# Swapping residues in a nanobody against a winged helix-turn-helix regulator

The surface covered by this nanobody was mostly helical. It ran along the target's N-terminal helix, over a short turn and into the next helix, with outlying patches from the middle and the C-terminal end of the chain. The target was a winged helix-turn-helix transcriptional regulator from the Terrabacteria group, possibly a single domain of it.

Target sequence: MVVEQFKALGDPVRWAIVRELQGGTRCACVLADVAQVSPTLLSHHLKVLREAGLITGVKRGRWIDYSLDTASSATLRTTLDTRVPVGR

Starting nanobody: EVQLVESGGGLVRAGGSLRLSCAASLRSPDLTPNVMGWFRQDPGKEREFVAAIIIAPGSTSYPDSVKGRFTISKDNARNAVYLQMNNLKPEDTAVYYCAVVAKEPGALDGDLYWGQGTQVTVSS

The two are predicted to dock like this:
């Protein structure tokens, strides 16, 4: 599982999606804007992330809301830090 | 196609330090590494994630078990990654593997490559 997560995050677009979701649940429209890719390519990336156990999607009517998967490897998710820690 | 060469393993006393190196030999300049990292494995167990660095923008990730003790860094000119391991504990004893995800031009997704592993042994 963690190896599949490492492979899934080895794409700059998927990395950007996960970073956005660290800030909370987002709809596909917000993720499309962040990723700046076609809807077809976005669907591919979301599928890869979901199958790796990094994100979940929940239908809300005709929309899908995406979140980081709380049941996924907490090791990889809880330590995704986009900033270098400063020595304080 | 990527070849990974690991070095720097060995025997060290608890509280000591080691620095692991991993150099990636890329088949062509168009093959771009997107993420590099380190995993470790005890016999009979799954590989455990140790550190990752996202090549652009250089963000790093560590599990709680090593955070604050291990530091991953990169040398883009050499396609190399380093793992500085400080305050080593007997629990850190394992074979350490370098890992790279790199994408061929035009490919939809990258491929995962592994090194052969380097032994790290931490004695009490």
């Amino acid at each position: 599982m963690v190896v599949e997560q490492f492979k899934a995050l080895g794409d700059p677009v998927r990395w950007a999606i996960v970073r956005e979701l660290q800030g909370g649940t987002r709809c596909a429209c917000v993720l499309a804007d962040v990723a700046q890719v076609s809807p077809t390519l976005l669907s591919h990336h979301l599928k890869v992330l979901r199958e790796a156990g990094l994100i979940t999607g929940v239908k809300r009517g005709r929309w899908i809301d995406y979140s980081l998967d709380t049941a996924s490897s907490a090791t990889l998710r809880t330590t995704l830090d986009t900033r270098v820690p400063v020595g304080r | 196609e990527v070849q990974l060469v690991e070095s720097g393993g060995g025997l060290v006393r608890a509280g000591g330090s080691l620095r692991l190196s991993c150099a990636a030999s890329l088949r062509s300049p168009d093959l771009t590494p997107n993420v590099m990292g380190w995993f470790r494995q005890d016999p009979g167990k799954e590989r455990e994630f140790v550190a990752a660095i996202i090549i652009a923008p250089g963000s790093t990730s560590y599990p709680d078990s090593v955070k604050g003790r291990f530091t991953i860094s990169k040398d883009n000119a050499r396609n190399a990654v380093y793992l500085q391991m400080n305050n080593l504990k007997p629990e850190d004893t394992a074979v350490y593997y370098c890992a790279v995800v790199a994408k061929e031009p035009g490919a939809l997704d990258g491929d995962l490559y592994w090194g052969q592993g380097t032994q790290v042994t931490v004695s009490s």

All structures and binding outcomes here were computed, and none was measured. Residues are numbered sequentially along each chain, with no antibody numbering scheme.

In the starting model, the binder's Val35, Phe39, Ala52, Ala99, Val101 and Leu112 gathered around the target's Phe6. CDR2 lay against the target's Trp15 and C-terminal stretch, while CDR3 made polar contacts with its Asp11, Arg14 and His44. Each mutant was built on the best design so far, called the reference, and compared with it.

## V101A

V101A, in CDR3, was predicted to bind worse. The binder's Val101 had packed against the target's Phe6 and Gly10, but alanine reached only Phe6. The pose shifted, costing the binder its hydrogen bonds from Asn34 and Ser61 to the target backbone, as well as Trp114's contact with the target's Val3. Valine's methyl groups probably helped seat the nanobody, and the reference kept them.

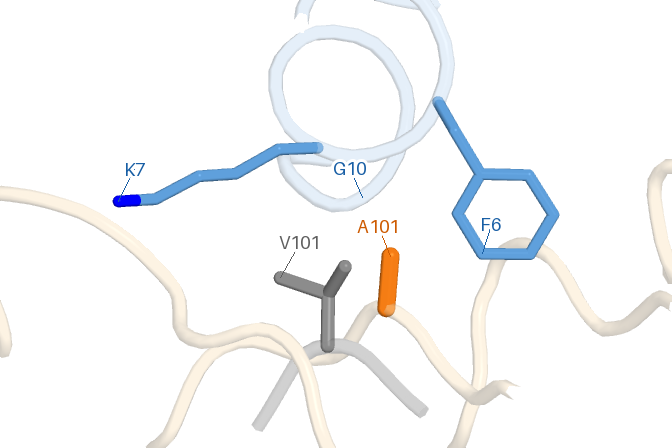
V101A beside the target's Phe6, Lys7 and Gly10, with the old side chain in gray, the new one in orange and target residues in blue. Here and below, any dashes link polar atoms that lie close in one sampled model; the description keeps to bonds found in a majority of the models.

## I54V

Shortening this CDR2 side chain with I54V was predicted to be harmless, though it brought no gain. Valine packed on the target's Trp15 just as isoleucine had, so the extra carbon apparently contributed little. Ile54 stayed in the reference.

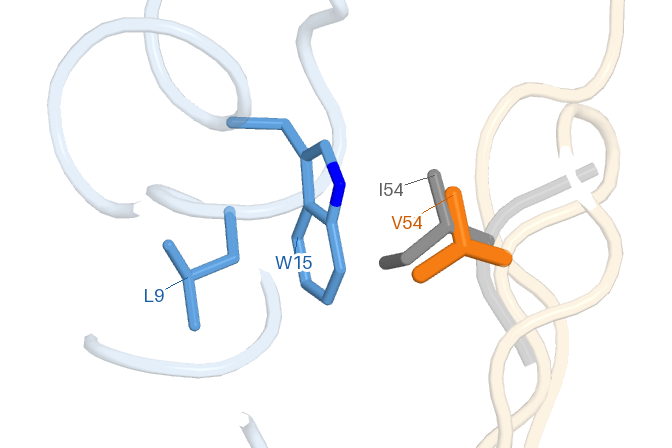
I54V with the target's Leu9 and Trp15.

## V100D/D109T

The CDR3 pair V100D/D109T gave a large predicted loss. The binder's Val100 had only grazed the target's Phe6, whereas Asp109 had formed a salt bridge with the target's Arg14 and a hydrogen bond with its His44. The mutant could not be placed reliably on the target, leaving no new contacts to inspect. Losing the salt bridge or putting a charge at a hydrophobic position could each have hurt. Both swaps were dropped.

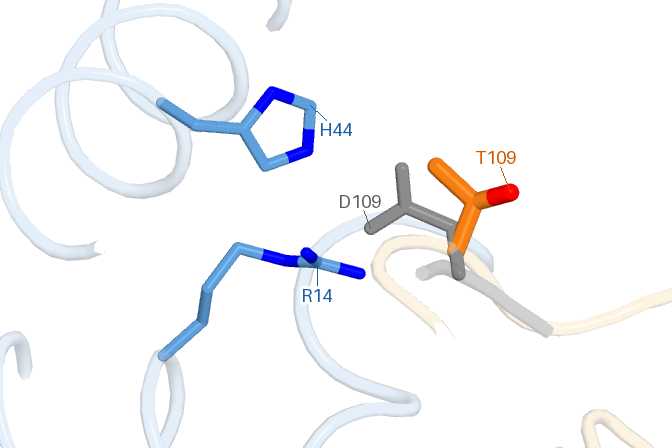
D109T with the target's Arg14 and His44.

## V101W

V101W underperformed badly in silico, and no convincing complex emerged. The binder's valine had sat against the target's Phe6 and Gly10, where an indole ring probably had too little room. Together with the alanine result, this suggested a pocket sized for something like valine, which was retained.

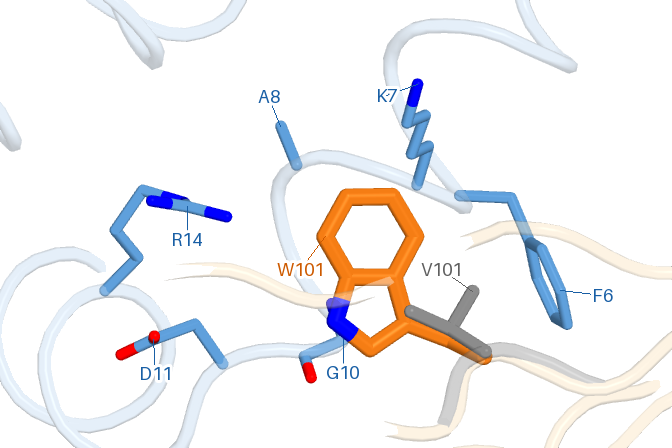
V101W laid onto the earlier design's pose, with the target's Phe6, Lys7, Ala8, Gly10, Asp11 and Arg14.

## I54F/A56V

I54F/A56V, both in CDR2, was predicted to bind better. The binder's Ile54 had touched only Trp15 on the target, while Phe54 also reached Leu9, plausibly because a flat ring could span both hydrophobic side chains. Position 56 made no consistent target contact as alanine or valine. The contacts pointed to Phe54, but neither swap was tested alone. Both entered the new reference.

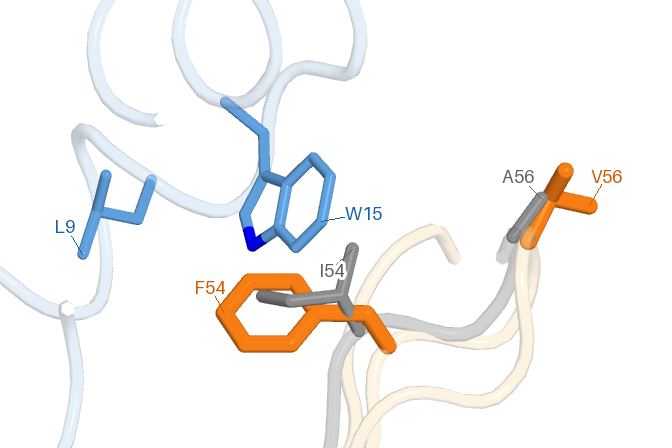
I54F/A56V with the target's Leu9 and Trp15.

## V35L

A predicted gain came from V35L in CDR1. Leucine kept valine's packing on the target's Phe6 and Gly10 and added its Leu9. The longer side chain probably filled spare room at the end of the target's first helix, burying more hydrophobic surface. Leu35 was carried forward.

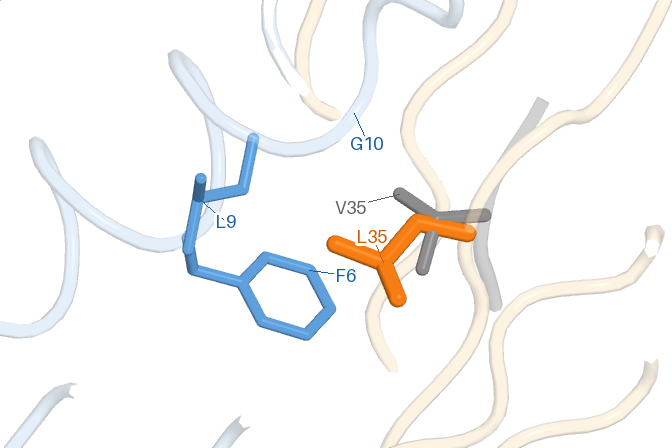
V35L with the target's Phe6, Leu9 and Gly10.

## L35I

L35I was predicted to be harmful. Isoleucine still touched the target's Phe6 and Gly10 but lost Leu9. It has the same atoms as leucine, yet branches next to the backbone as valine does, so shape seemed to matter more than hydrophobicity alone. The reference kept Leu35.

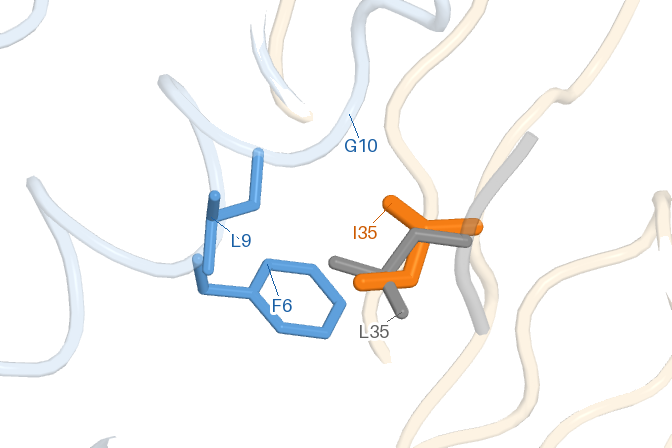
L35I with the target's Phe6, Leu9 and Gly10.

## S59H/D109T

The S59H/D109T mutant underperformed in silico. In CDR2, histidine packed on the target's Trp15, which Ser59 had only brushed in the reference. In CDR3, threonine made just glancing contact with the target's Arg14 and His44, giving up aspartate's salt bridge and hydrogen bond. That was the likelier cause, although the pairing left histidine's own effect unknown. Neither swap was kept.

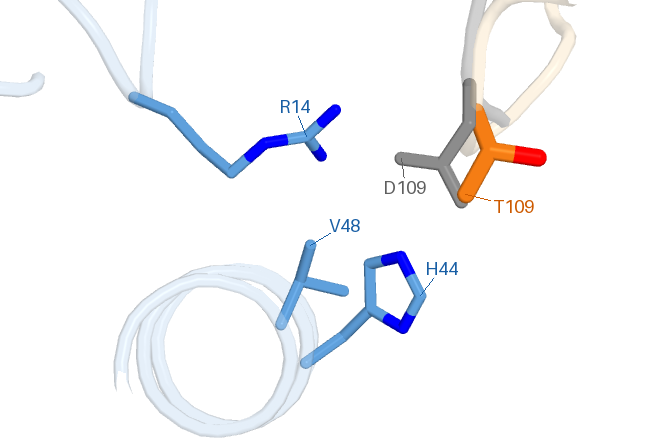
D109T with the target's Arg14, His44 and Val48.

## L35Q/D109S

Combining L35Q with D109S led to a predicted loss. The binder's Gln35 hydrogen-bonded to the backbone of the target's Phe6 but no longer packed on its Leu9. Ser109 hydrogen-bonded to the target's Arg14 and His44, without a charge to form the salt bridge.

The pose also moved: the binder's Ile55 came onto the target's Gly10, Asp11 and Pro12, while Asn34 slipped off Pro12. The new contacts apparently did not make up for those lost, and the reference stood.

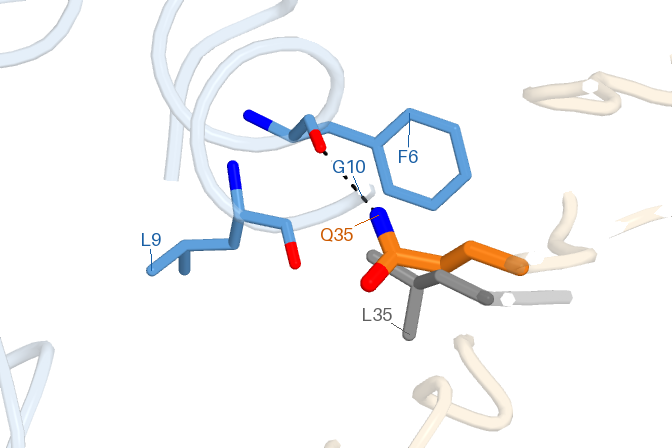
L35Q with the target's Phe6, Leu9 and Gly10.

## F54R

F54R was predicted to bind far worse. The binder's phenylalanine had covered the target's Leu9 and Trp15, and with arginine there the modelled placement became unreliable. Burying a charge in that greasy patch was probably too costly, especially on a surface already carrying arginines. Phe54 remained.

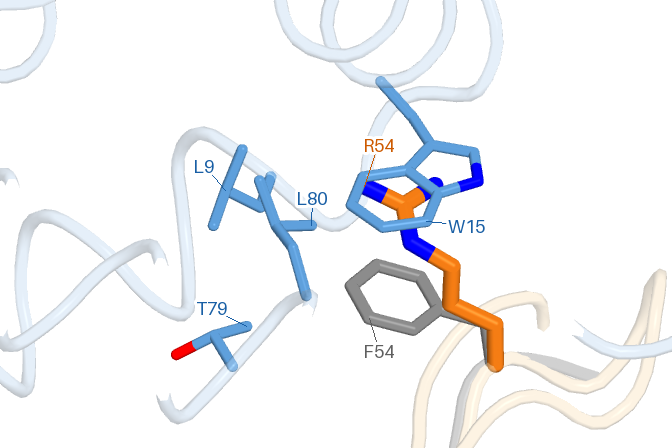
F54R laid onto the earlier design's pose, with the target's Leu9, Trp15, Thr79 and Leu80.

## S59D

S59D outperformed the reference in silico. The binder's serine had merely skimmed the target's Trp15 and Thr82. Aspartate packed against the target's Trp15 and Arg19, hydrogen-bonding to the first and forming a salt bridge with the second. A carboxylate suits such a spot because it can pair with both an indole NH and a guanidinium group. The binder's framework Phe49 also gained contact with the target's Phe6. This mutant became the reference.

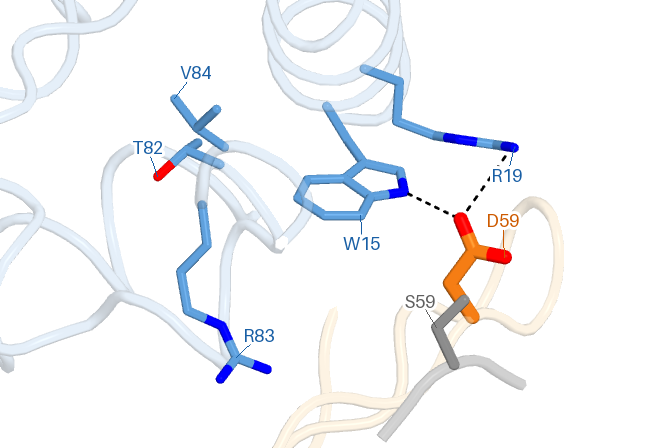
S59D with the target's Trp15, Arg19, Thr82, Arg83 and Val84.

## P29S/P105A

Replacing prolines in CDR1 and CDR3 with P29S/P105A left predicted binding about the same. Neither position held a lasting target contact before or after. The hydrogen bond from the binder's Ser61 to the target's Thr79 disappeared with no evident cost. The reference kept both prolines.

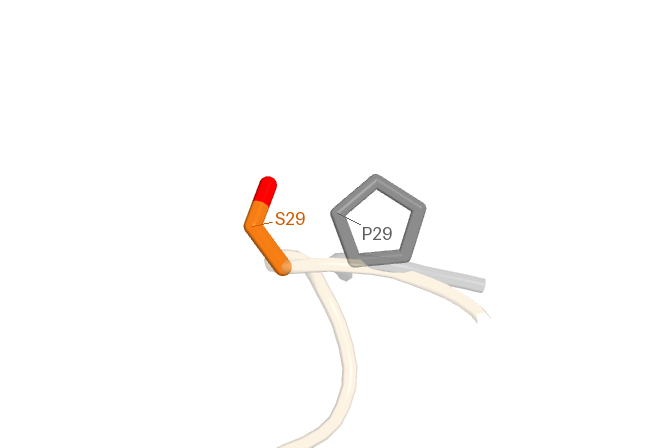
P29S, with no target residue close enough to be drawn.

## K103R

K103R, in CDR3, was predicted to be neutral. The binder's Lys103 had formed a salt bridge with the target's Asp11, while arginine found no stable partner. That bridge therefore seemed to be worth little, as often happens when water competes for the charges. Lys103 was left in place.

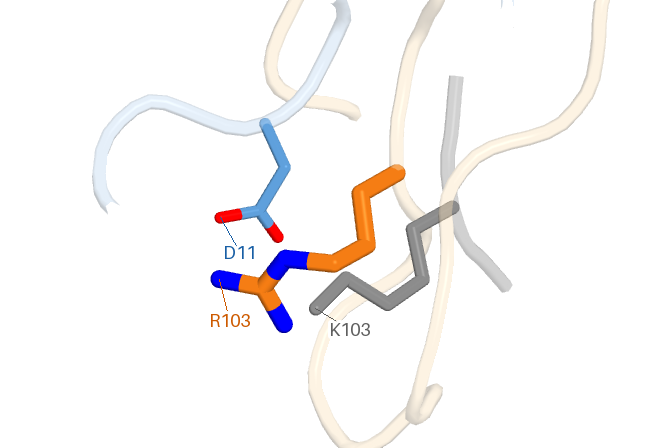
K103R with the target's Asp11.

## F54I/D109Y

A large predicted loss followed F54I/D109Y. The binder's Ile54 held on to the target's Trp15 but lost its Leu9. Tyr109 packed on the target's Val48 and gave up aspartate's interactions with Arg14 and His44. The pose shifted, pulling the binder's Asn34 off the target's Pro12 and Phe49 off its Phe6. Two separate parts of the interface changed at once, so the blame could not be divided. Both swaps were discarded.

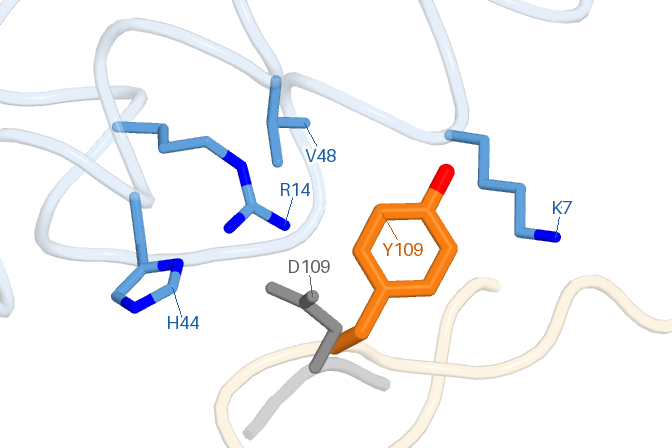
D109Y with the target's Lys7, Arg14, His44 and Val48.

## P29S

On its own, P29S was predicted to be harmless but no better. Neither proline nor serine engaged the target consistently. The binder's Ser61 again lost its hydrogen bond to the target's Thr79, and Asp109 stopped packing on the target's His44, changes that the contacts at position 29 did not explain. The reference was unchanged.

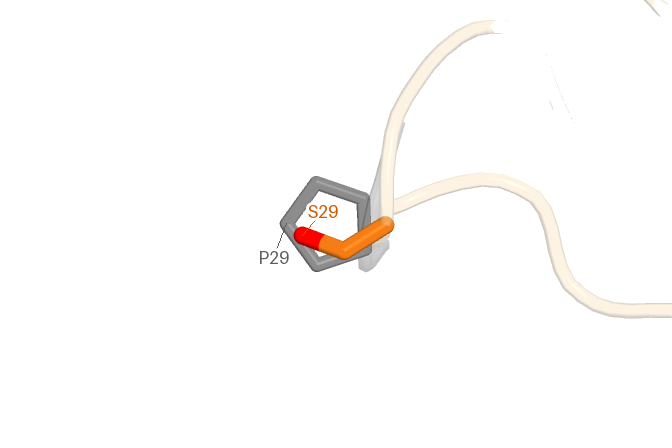
P29S with the old binder laid onto the new pose and no target residue near enough to be drawn.

## L35I

Tried with Asp59 now present, L35I was again predicted to bind worse. Isoleucine once more missed the target's Leu9, and the binder's Phe49 lost the target's Phe6. New packing of the binder's Asn34 on the target's Asp11, and of Val101 on its Lys7, did not compensate. The repeat strengthened the case for Leu35, which stayed.

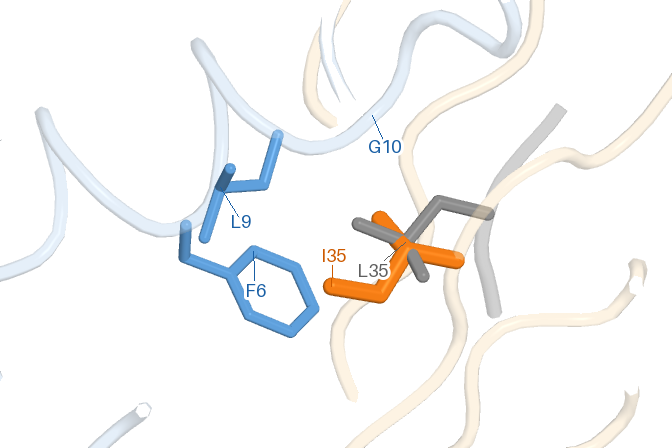
L35I with the target's Phe6, Leu9 and Gly10.

## N34Y

N34Y, in CDR1, performed about as well as the reference in silico. The binder's asparagine had hydrogen-bonded to the backbone of the target's Gly10 and packed on Gly10 and Pro12. Tyrosine kept only Pro12, and the bond from the binder's Ser61 to the target's Thr79 vanished too. A ring against proline may have offset these losses, or the bonds may have mattered little. Asn34 was kept.

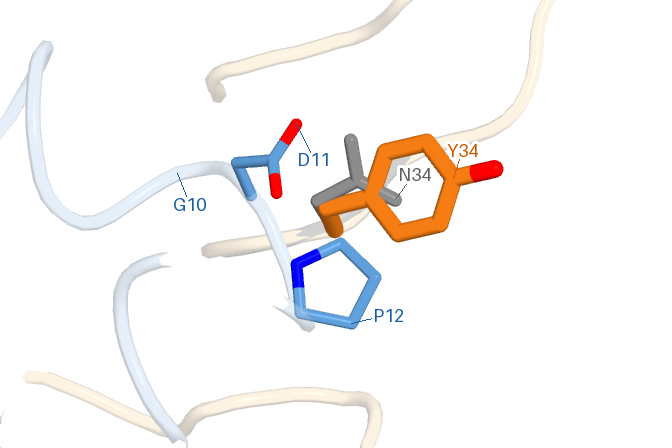
N34Y with the target's Gly10, Asp11 and Pro12.

## The resulting design

The best design overall carried V35L/I54F/A56V/S59D. It was predicted to bind far better than the starting nanobody, with a confidently modelled interface.

Final nanobody: EVQLVESGGGLVRAGGSLRLSCAASLRSPDLTPNLMGWFRQDPGKEREFVAAIFIVPGDTSYPDSVKGRFTISKDNARNAVYLQMNNLKPEDTAVYYCAVVAKEPGALDGDLYWGQGTQVTVSS

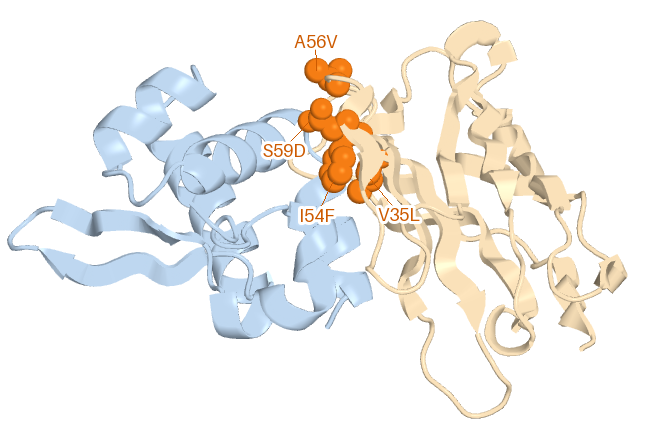
The whole final complex, with the target in pale blue, the binder in pale orange and side chains that differ from the start as orange spheres.

## What this target wanted from a binder

The predictions favored closely fitted hydrophobic side chains over the target's Phe6, Leu9, Gly10 and Trp15. That meant valine at binder position 101, leucine at 35 and phenylalanine at 54, the last introduced alongside A56V. The binder's Phe39, Phe49, Ala52, Ala99 and Leu112 completed the packing around the target's Phe6, though none was varied.

Around that core, the models favored acidic side chains facing the target's arginines. The binder's Asp59 paired with the target's Arg19 and Trp15, a benefit shown by a single swap. Asp109 paired with the target's Arg14 and His44 despite lying near its like-charged Asp11. Every mutant lacking Asp109 fared worse, but each carried a second swap, so that evidence was less direct. Binder positions 29, 34, 103 and 105 tolerated the replacements tried.

The predictions argued against shrinking Val101 to alanine or enlarging it to tryptophan, against branching next to the backbone at 35, against arginine at 54, and probably against giving up the negative charge at 109.